# Designing a minibinder against a DUF6894 family protein

The target was a DUF6894 family protein from Sphingomonas, possibly a single domain of it.

Target sequence: MSRYYFHREGAGDTSDPAGAELPDDGAVREWAKREALILGIEQIRQQGRLVLGSRVTVTDEDGAEVARVCVGDAIEVHE

Starting minibinder sequence: QSALDFLASIALGYQLFKAFGMADFSREEYIRFAREARKNGSATLTTDEGVLRARKEGNRVILELRKPDGRVERMSFEVVEANQ

Modelled complex:
Amino acid sequence: MSRYYFHREGAGDTSDPAGAELPDDGAVREWAKREALILGIEQIRQQGRLVLGSRVTVTDEDGAEVARVCVGDAIEVHE
Amino acid sequence: QSALDFLASIALGYQLFKAFGMADFSREEYIRFAREARKNGSATLTTDEGVLRARKEGNRVILELRKPDGRVERMSFEVVEANQ
């Protein structure tokens, strides 16, 4: 279990001051993807625009970037 | 890249319908819809909750859901690659 922070970037940056404790890389990626989907939905709802290059950037407790999920990648079809 | 933009808009459209409480399509229904849209540039999905249609006009995606009772719910949005 480690703490990770999920920041919104590329279309009005928002830092994540609280973060979440997650057990492994799979959980981190799944959480980041959900946050990127929510970001895209909010863009459409508030602005009528979807910015595919906007993203969720994940940092660890040391501030090192450990993952990045673009809205465009988060909404791809999955089987 | 434009084909991916259209597909991405279709994928988000299904979740937008769910997020607004308009319809809740299954994952399998969504996957069929997205594959048709990628292949044909437009798509139609027929379900118990209604008929969902998608098309692209330039960089704008238009989604229409025709409910079984005849009501039509519509949304549209612009898709851009990056914020400038």

Every structure and binding outcome here was predicted by computer, and none was measured.

## Step 1: Positions 5, 12 and 31

With methionine in place of Asp5, phenylalanine in place of Leu12 and histidine in place of Ile31, predicted affinity was essentially unchanged. Met5 leaned more firmly on the target's Leu52, and Phe12 reached target Leu37, Ile41 and Val71 while leaving Ile44. His31 gave up the isoleucine's contact with target Glu79. The starting sequence remained the working design.

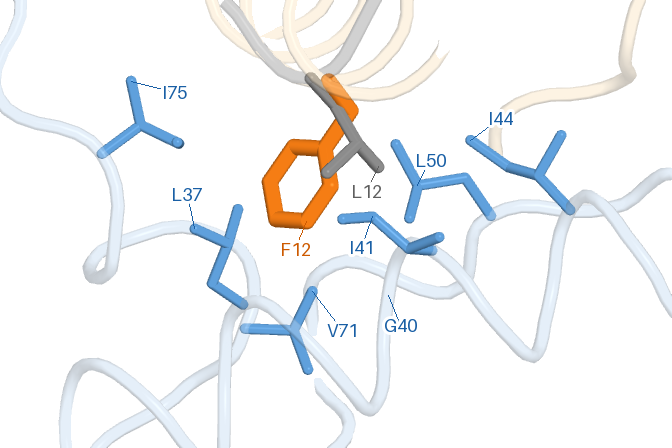
Phenylalanine in place of Leu12 is shown among target Leu37, Ile41, Leu50 and Ile75, with the old side chain gray, the new one orange and target residues blue. Here and below, any dashes link polar atoms that lie close in one sampled model; the text counts only contacts that most of the models share.

## Step 2: Position 12

Phenylalanine in place of Leu12, on its own, was predicted to be tolerated, with no clear gain. From the binder's second helix, the ring kept the leucine's contacts with target Gly40, Leu50 and Ile75 and traded Ile44 for Leu37 and Val71. This greasy patch apparently suited either hydrophobic residue. The working design kept leucine.

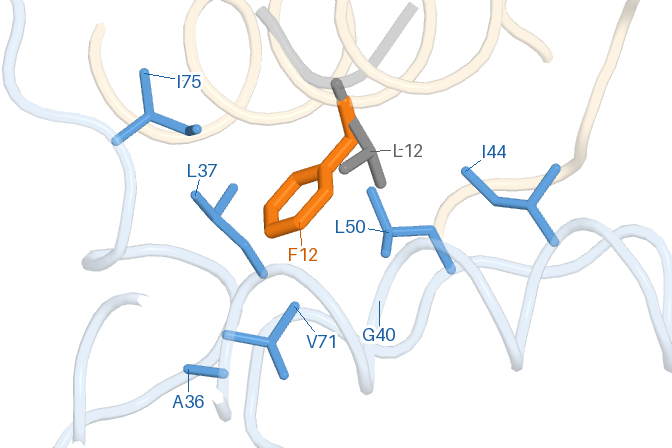
Phenylalanine in place of Leu12 is shown with target Leu37, Gly40, Ile44, Leu50, Val71 and Ile75.

## Step 3: Positions 27, 77 and 78

Lysine in place of Arg27, leucine in place of Phe77 and lysine in place of Glu78 brought a large predicted loss and were dropped. Arg27 had hydrogen-bonded to the backbone of target His78. On the binder's fourth strand, Phe77 had rested against target Ile44, Gly48 and Leu50, while Glu78 paired backbone to backbone with the latter two. The variant could not be placed reliably, and no single substitution could be blamed.

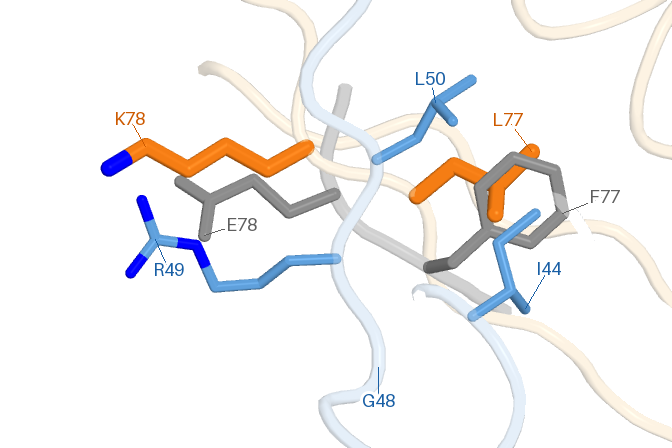
Lysine in place of Glu78 and leucine in place of Phe77 appear with target Ile44, Gly48, Arg49 and Leu50.

## Step 4: Positions 5, 78 and 81

For glutamate in place of Asp5, isoleucine in place of Glu78 and aspartate in place of Glu81, the predicted effect was negative. Ile78 preserved the backbone pairing, which does not directly involve the side chain. However, the binder shifted, Asp81 lacked the former backbone hydrogen bond to target Gly53, and Glu5 made no lasting contact. Fraying at the end of the paired strand may have contributed. None was kept.

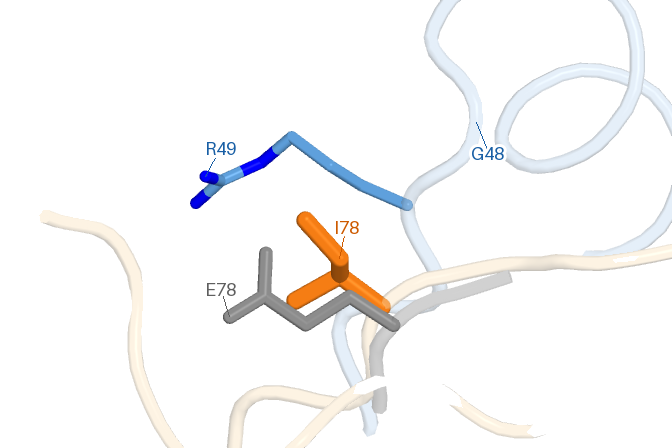
Isoleucine in place of Glu78 is drawn beside target Gly48 and Arg49.

## Step 5: Position 38

Alanine in place of Arg38 was predicted to be severely damaging and was discarded. The arginine, in the binder's third helix, had only grazed target Val77, yet without it no dependable binding arrangement emerged. So faint a contact did not explain the result, although a positive charge near the target's acidic C-terminus might have mattered.

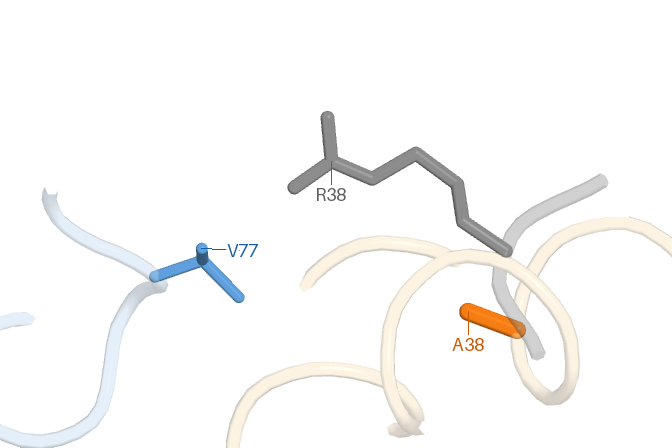
Alanine in place of Arg38 is shown near target Val77, with the variant laid onto the earlier design's pose.

## Step 6: Position 77

With aspartate in place of Phe77, predicted affinity decreased sharply, and the model no longer docked the binder with confidence. The ring had covered target Ile44, Gly48 and Leu50. A short, charged side chain would cover little of that surface and be costly to remove from water, a likely reason for the loss. Phe77 stayed.

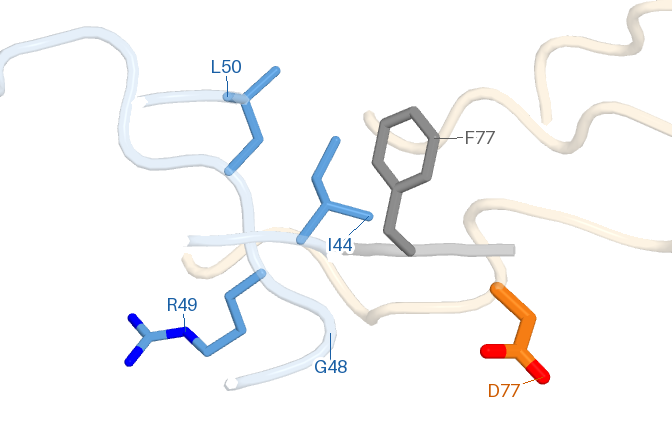
Aspartate in place of Phe77 is shown with target Ile44, Gly48, Arg49 and Leu50, the variant laid onto the earlier design's pose.

## Step 7: Positions 27, 30 and 80

A variant with glutamine in place of Arg27, asparagine in place of Tyr30 and isoleucine in place of Val80 scored below the working design and was set aside. Ile80 kept its backbone pairing with target Leu50 and Leu52 and touched Arg49 as well as Val51. The shorter Gln27 and Asn30, however, lost hold of target His78 and Val77, respectively. Binder Glu81 and Asn83 also lost contacts, so the weakening appeared to span both the third helix and the tail.

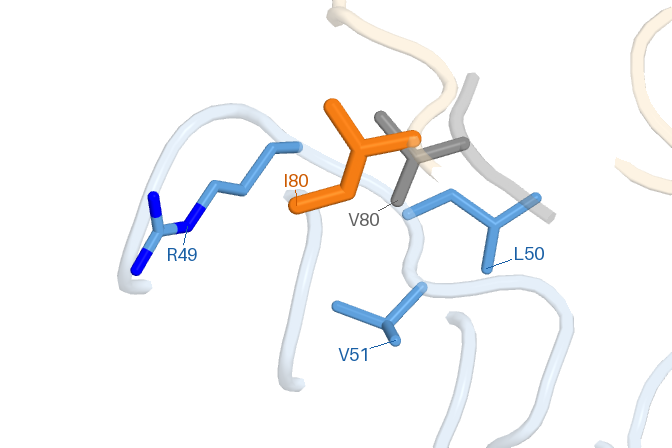
Isoleucine in place of Val80 appears alongside target Arg49, Leu50 and Val51.

## Step 8: Positions 6, 12 and 24

Tyrosine in place of Phe6, phenylalanine in place of Leu12 and asparagine in place of Asp24 produced a predicted gain, and all entered the working design. The binder settled differently. Tyr6, in the first helix, lay against target Leu52 and Ile75, where Phe6 had made no stable contact. Phe12 met target Leu37, Ile41, Ile44, Leu50 and Ile75, and the backbone of binder Ala19 gained a hydrogen bond to target Arg45. Position 24 stayed clear of the target.

Because Phe12 alone had been neutral, Tyr6 was a plausible contributor, but its effect was never isolated.

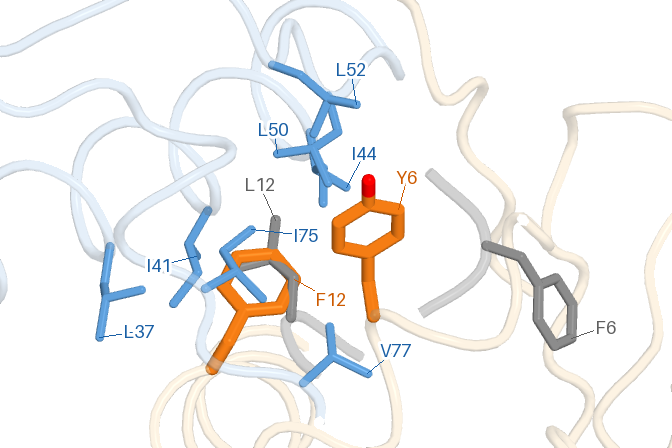
Phenylalanine in place of Leu12 and tyrosine in place of Phe6 are drawn with target Leu37, Ile41, Ile44, Leu50, Leu52 and Ile75.

## Step 9: Position 20

Predicted affinity decreased with tyrosine in place of Phe20. This second-helix ring had lain against target Ile44 and Arg45. The tyrosine hydrogen-bonded to Arg45 but left Ile44, and as the binder moved, its Tyr6 contacts and Ala19 hydrogen bond disappeared. The new polar bond apparently did not repay those losses, so phenylalanine was retained.

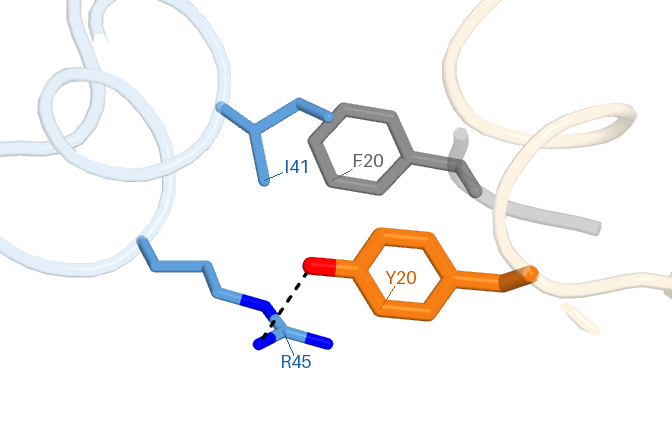
Tyrosine in place of Phe20 is shown with target Ile41 and Arg45, the old binder laid onto the new pose.

## Step 10: Positions 16 and 78

Methionine in place of Leu16 and histidine in place of Glu78 had a strongly negative predicted effect. Locally little looked amiss: Met16 added target Ile41 to the leucine's Ile44 contact, and His78 maintained the strand pairing. Yet the binder shifted, again losing the interactions of Tyr6 and Ala19. Removing Glu78's negative charge near target Arg49 may also have hurt. Neither was carried forward.

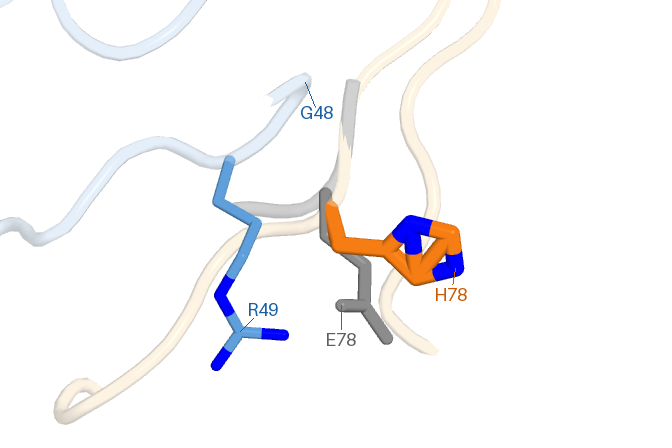
Histidine in place of Glu78 is drawn next to target Gly48 and Arg49.

## Step 11: Position 9

Tyrosine in place of Ser9 gave a predicted loss and was not adopted. The serine, in the loop after the binder's first helix, had nestled against target Ile75. The tyrosine found no lasting partner, and the repositioned binder lost its Tyr6 and Ala19 interactions. The ring was probably too bulky for this close approach.

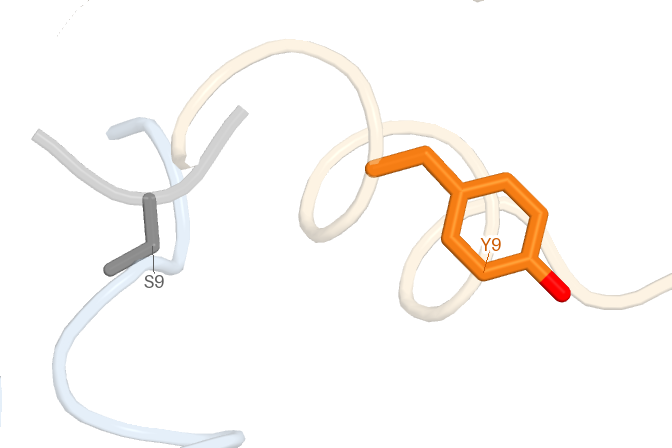
Tyrosine in place of Ser9 is shown with the old binder laid onto the new pose and no target residue near enough to draw.

## Step 12: Position 38

Asparagine in place of Arg38 scored below the working design, which kept arginine. Light contacts with target Val77 and His78 vanished with the shorter, neutral side chain. As with alanine, the contacts explained little, but both results suggested a need for arginine's reach or charge.

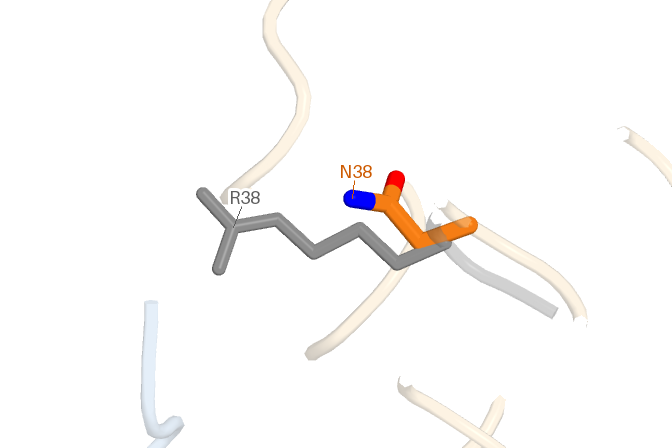
Asparagine in place of Arg38 is shown with the old binder laid onto the new pose and no target residue within drawing range.

## Step 13: Position 12

The predicted effect of asparagine in place of Phe12 was negative. Asn12 touched target Ile75 and Val77 but abandoned Leu37, Ile41, Ile44 and Leu50, and new contacts elsewhere did not compensate. Since leucine and phenylalanine had performed alike, this position seemed to need hydrophobic bulk more than an aromatic ring. Phe12 remained.

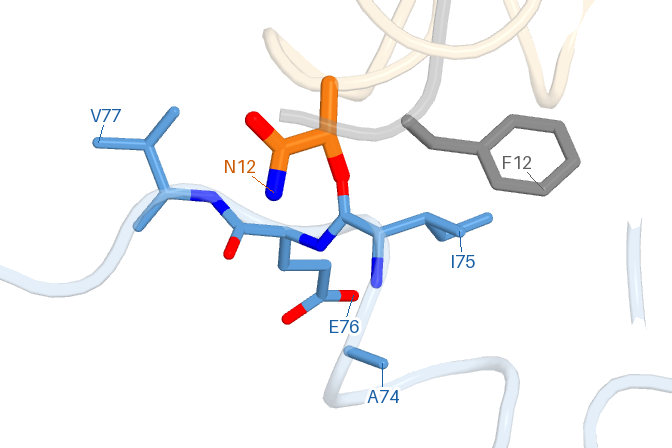
Asparagine in place of Phe12 appears with target Ala74, Ile75, Glu76 and Val77, the old binder laid onto the new pose.

## Step 14: Positions 38 and 79

Threonine in place of Arg38 and methionine in place of Val79 were together predicted to be highly damaging and were rejected. Thr38 lost touch with the target, while Met79 lay against target Leu52 as the valine had. The binder moved, and Tyr6 and Ala19 lost their partners. The outcome fitted the earlier losses at position 38, though methionine may have added to it.

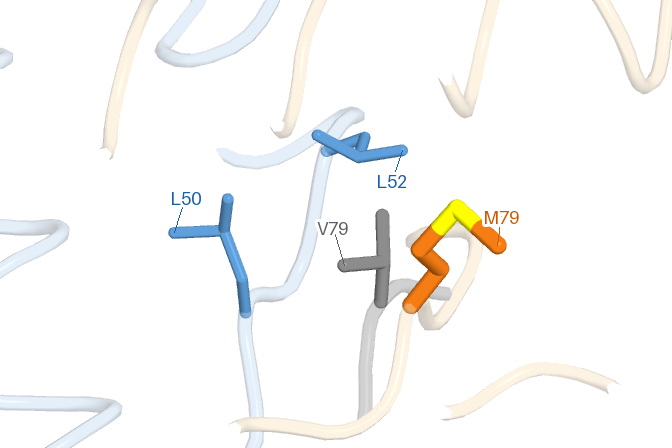
Methionine in place of Val79 is shown beside target Leu50 and Leu52.

## Step 15: Positions 19, 77 and 80

Isoleucine in place of Ala19, leucine in place of Phe77 and alanine in place of Val80 led to a steep predicted loss, and none was kept. No trustworthy complex was obtained. Isoleucine added bulk where the binder's backbone met target Arg45, while the other substitutions trimmed side chains that had covered target Ile44, Arg49, Leu50 and Val51. Leu77 had also featured in step 3, making it a suspect, but it was never tested alone.

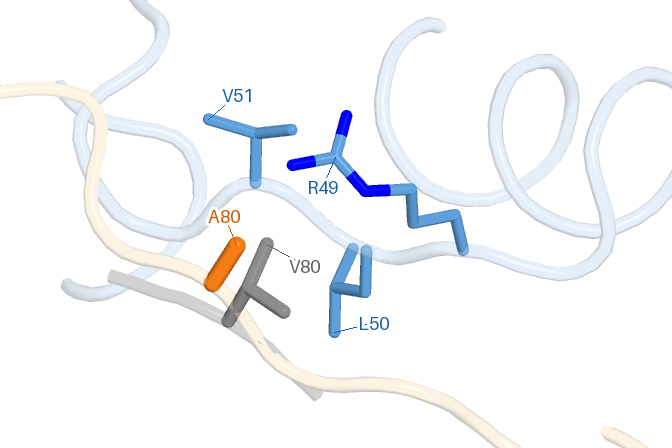
Alanine in place of Val80 is drawn with target Arg49, Leu50 and Val51.

## Step 16: Position 75

With leucine in place of Met75, predicted affinity increased, and the substitution joined the working design. The methionine, on the binder's fourth strand, had only brushed target Ile44, whereas leucine sat firmly against it. A branched, less flexible hydrophobic side chain probably fitted this spot better.

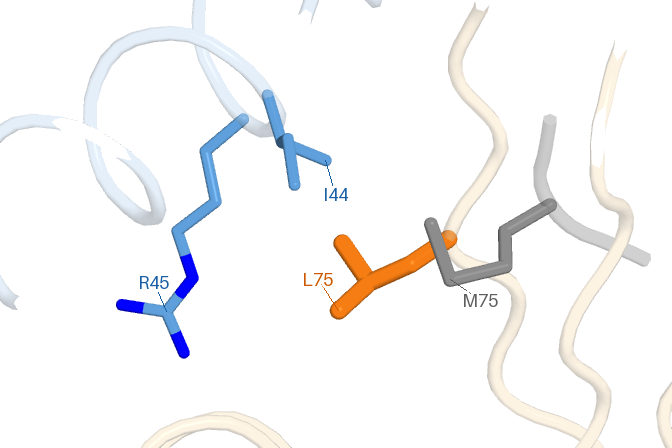
Leucine in place of Met75 appears with target Ile44 and Arg45.

## Step 17: Positions 15 and 56

Leucine in place of Gln15 and arginine in place of Lys56 scored below the working design and were left behind. The glutamine, in the second helix, had lain along target Leu37 and Ile41, but leucine only skimmed Ile41. Position 56 had no stable target contact in either form. Binder Tyr6, Ala8 and Ser9 also lost interactions, which seemingly outweighed a salt bridge gained between binder Arg35 and target Glu79.

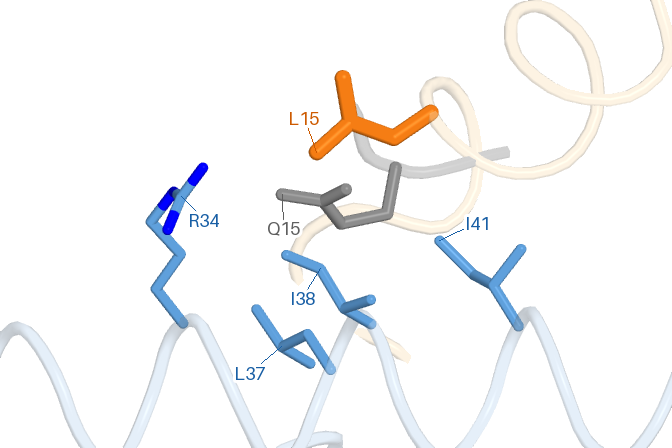
Leucine in place of Gln15 is shown with target Arg34, Leu37, Ile38 and Ile41.

## Step 18: Positions 9 and 17

Asparagine in place of Ser9 and leucine in place of Phe17 were predicted to be advantageous, and both were kept. In the working design, serine had hydrogen-bonded to the backbone of target Ile75. Asparagine, whose amide can both donate and accept hydrogen bonds, engaged the backbone of Ala74, Ile75 and Glu76. Binder Ala8 exchanged a backbone bond to target His78 for contact with Val77. Position 17 stayed off the interface, so Asn9 was the likelier cause, though an effect of Leu17 on the fold remained possible.

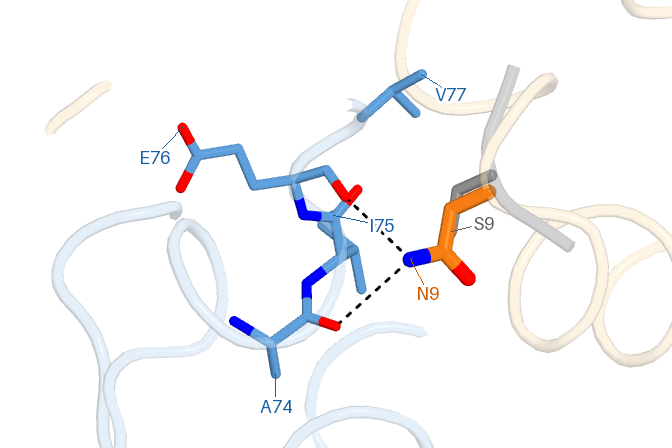
Asparagine in place of Ser9 is drawn with target Ala74, Ile75, Glu76 and Val77.

## The resulting design

The best design carried Tyr6, Asn9, Phe12, Leu17, Asn24 and Leu75. It scored far above the starting sequence in the predictions, with a confidently modelled interface.

Final sequence: QSALDYLANIAFGYQLLKAFGMANFSREEYIRFAREARKNGSATLTTDEGVLRARKEGNRVILELRKPDGRVERLSFEVVEANQ

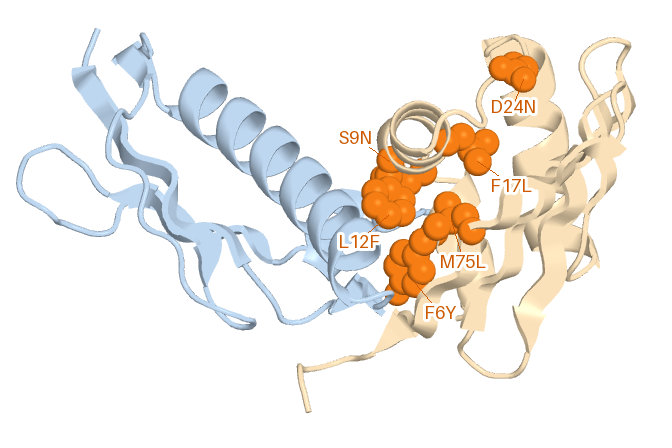
The final complex is shown with the target pale blue, the binder pale orange and side chains differing from the start as orange spheres.

## What the predictions favored

The predictions favored hydrophobic cover for target Leu37, Ile41, Ile44, Leu50, Leu52 and Ile75. On the binder, this meant leucine or phenylalanine at 12, phenylalanine at 20 and 77, leucine at 75 and probably tyrosine at 6, supported by Gln15 and Leu16. The fourth strand and the loop after it paired with the target's backbone through positions 78, 80 and 81, with Val79 and Val80 covering target Leu52 and Val51.

The favored polar residues were a compact hydrogen-bonding side chain at binder position 9, apparently best as asparagine, and arginine at 38, which in the final model formed a salt bridge with target Glu79.

The predictions argued against small polar or charged residues at binder positions 12 and 77, tyrosine at 9 or 20, and short neutral residues at 38. Every variant that replaced Glu78 also fared worse, though always alongside other substitutions. An added local contact was generally a poor trade when the binder shifted and Tyr6 and Ala19 lost their hold.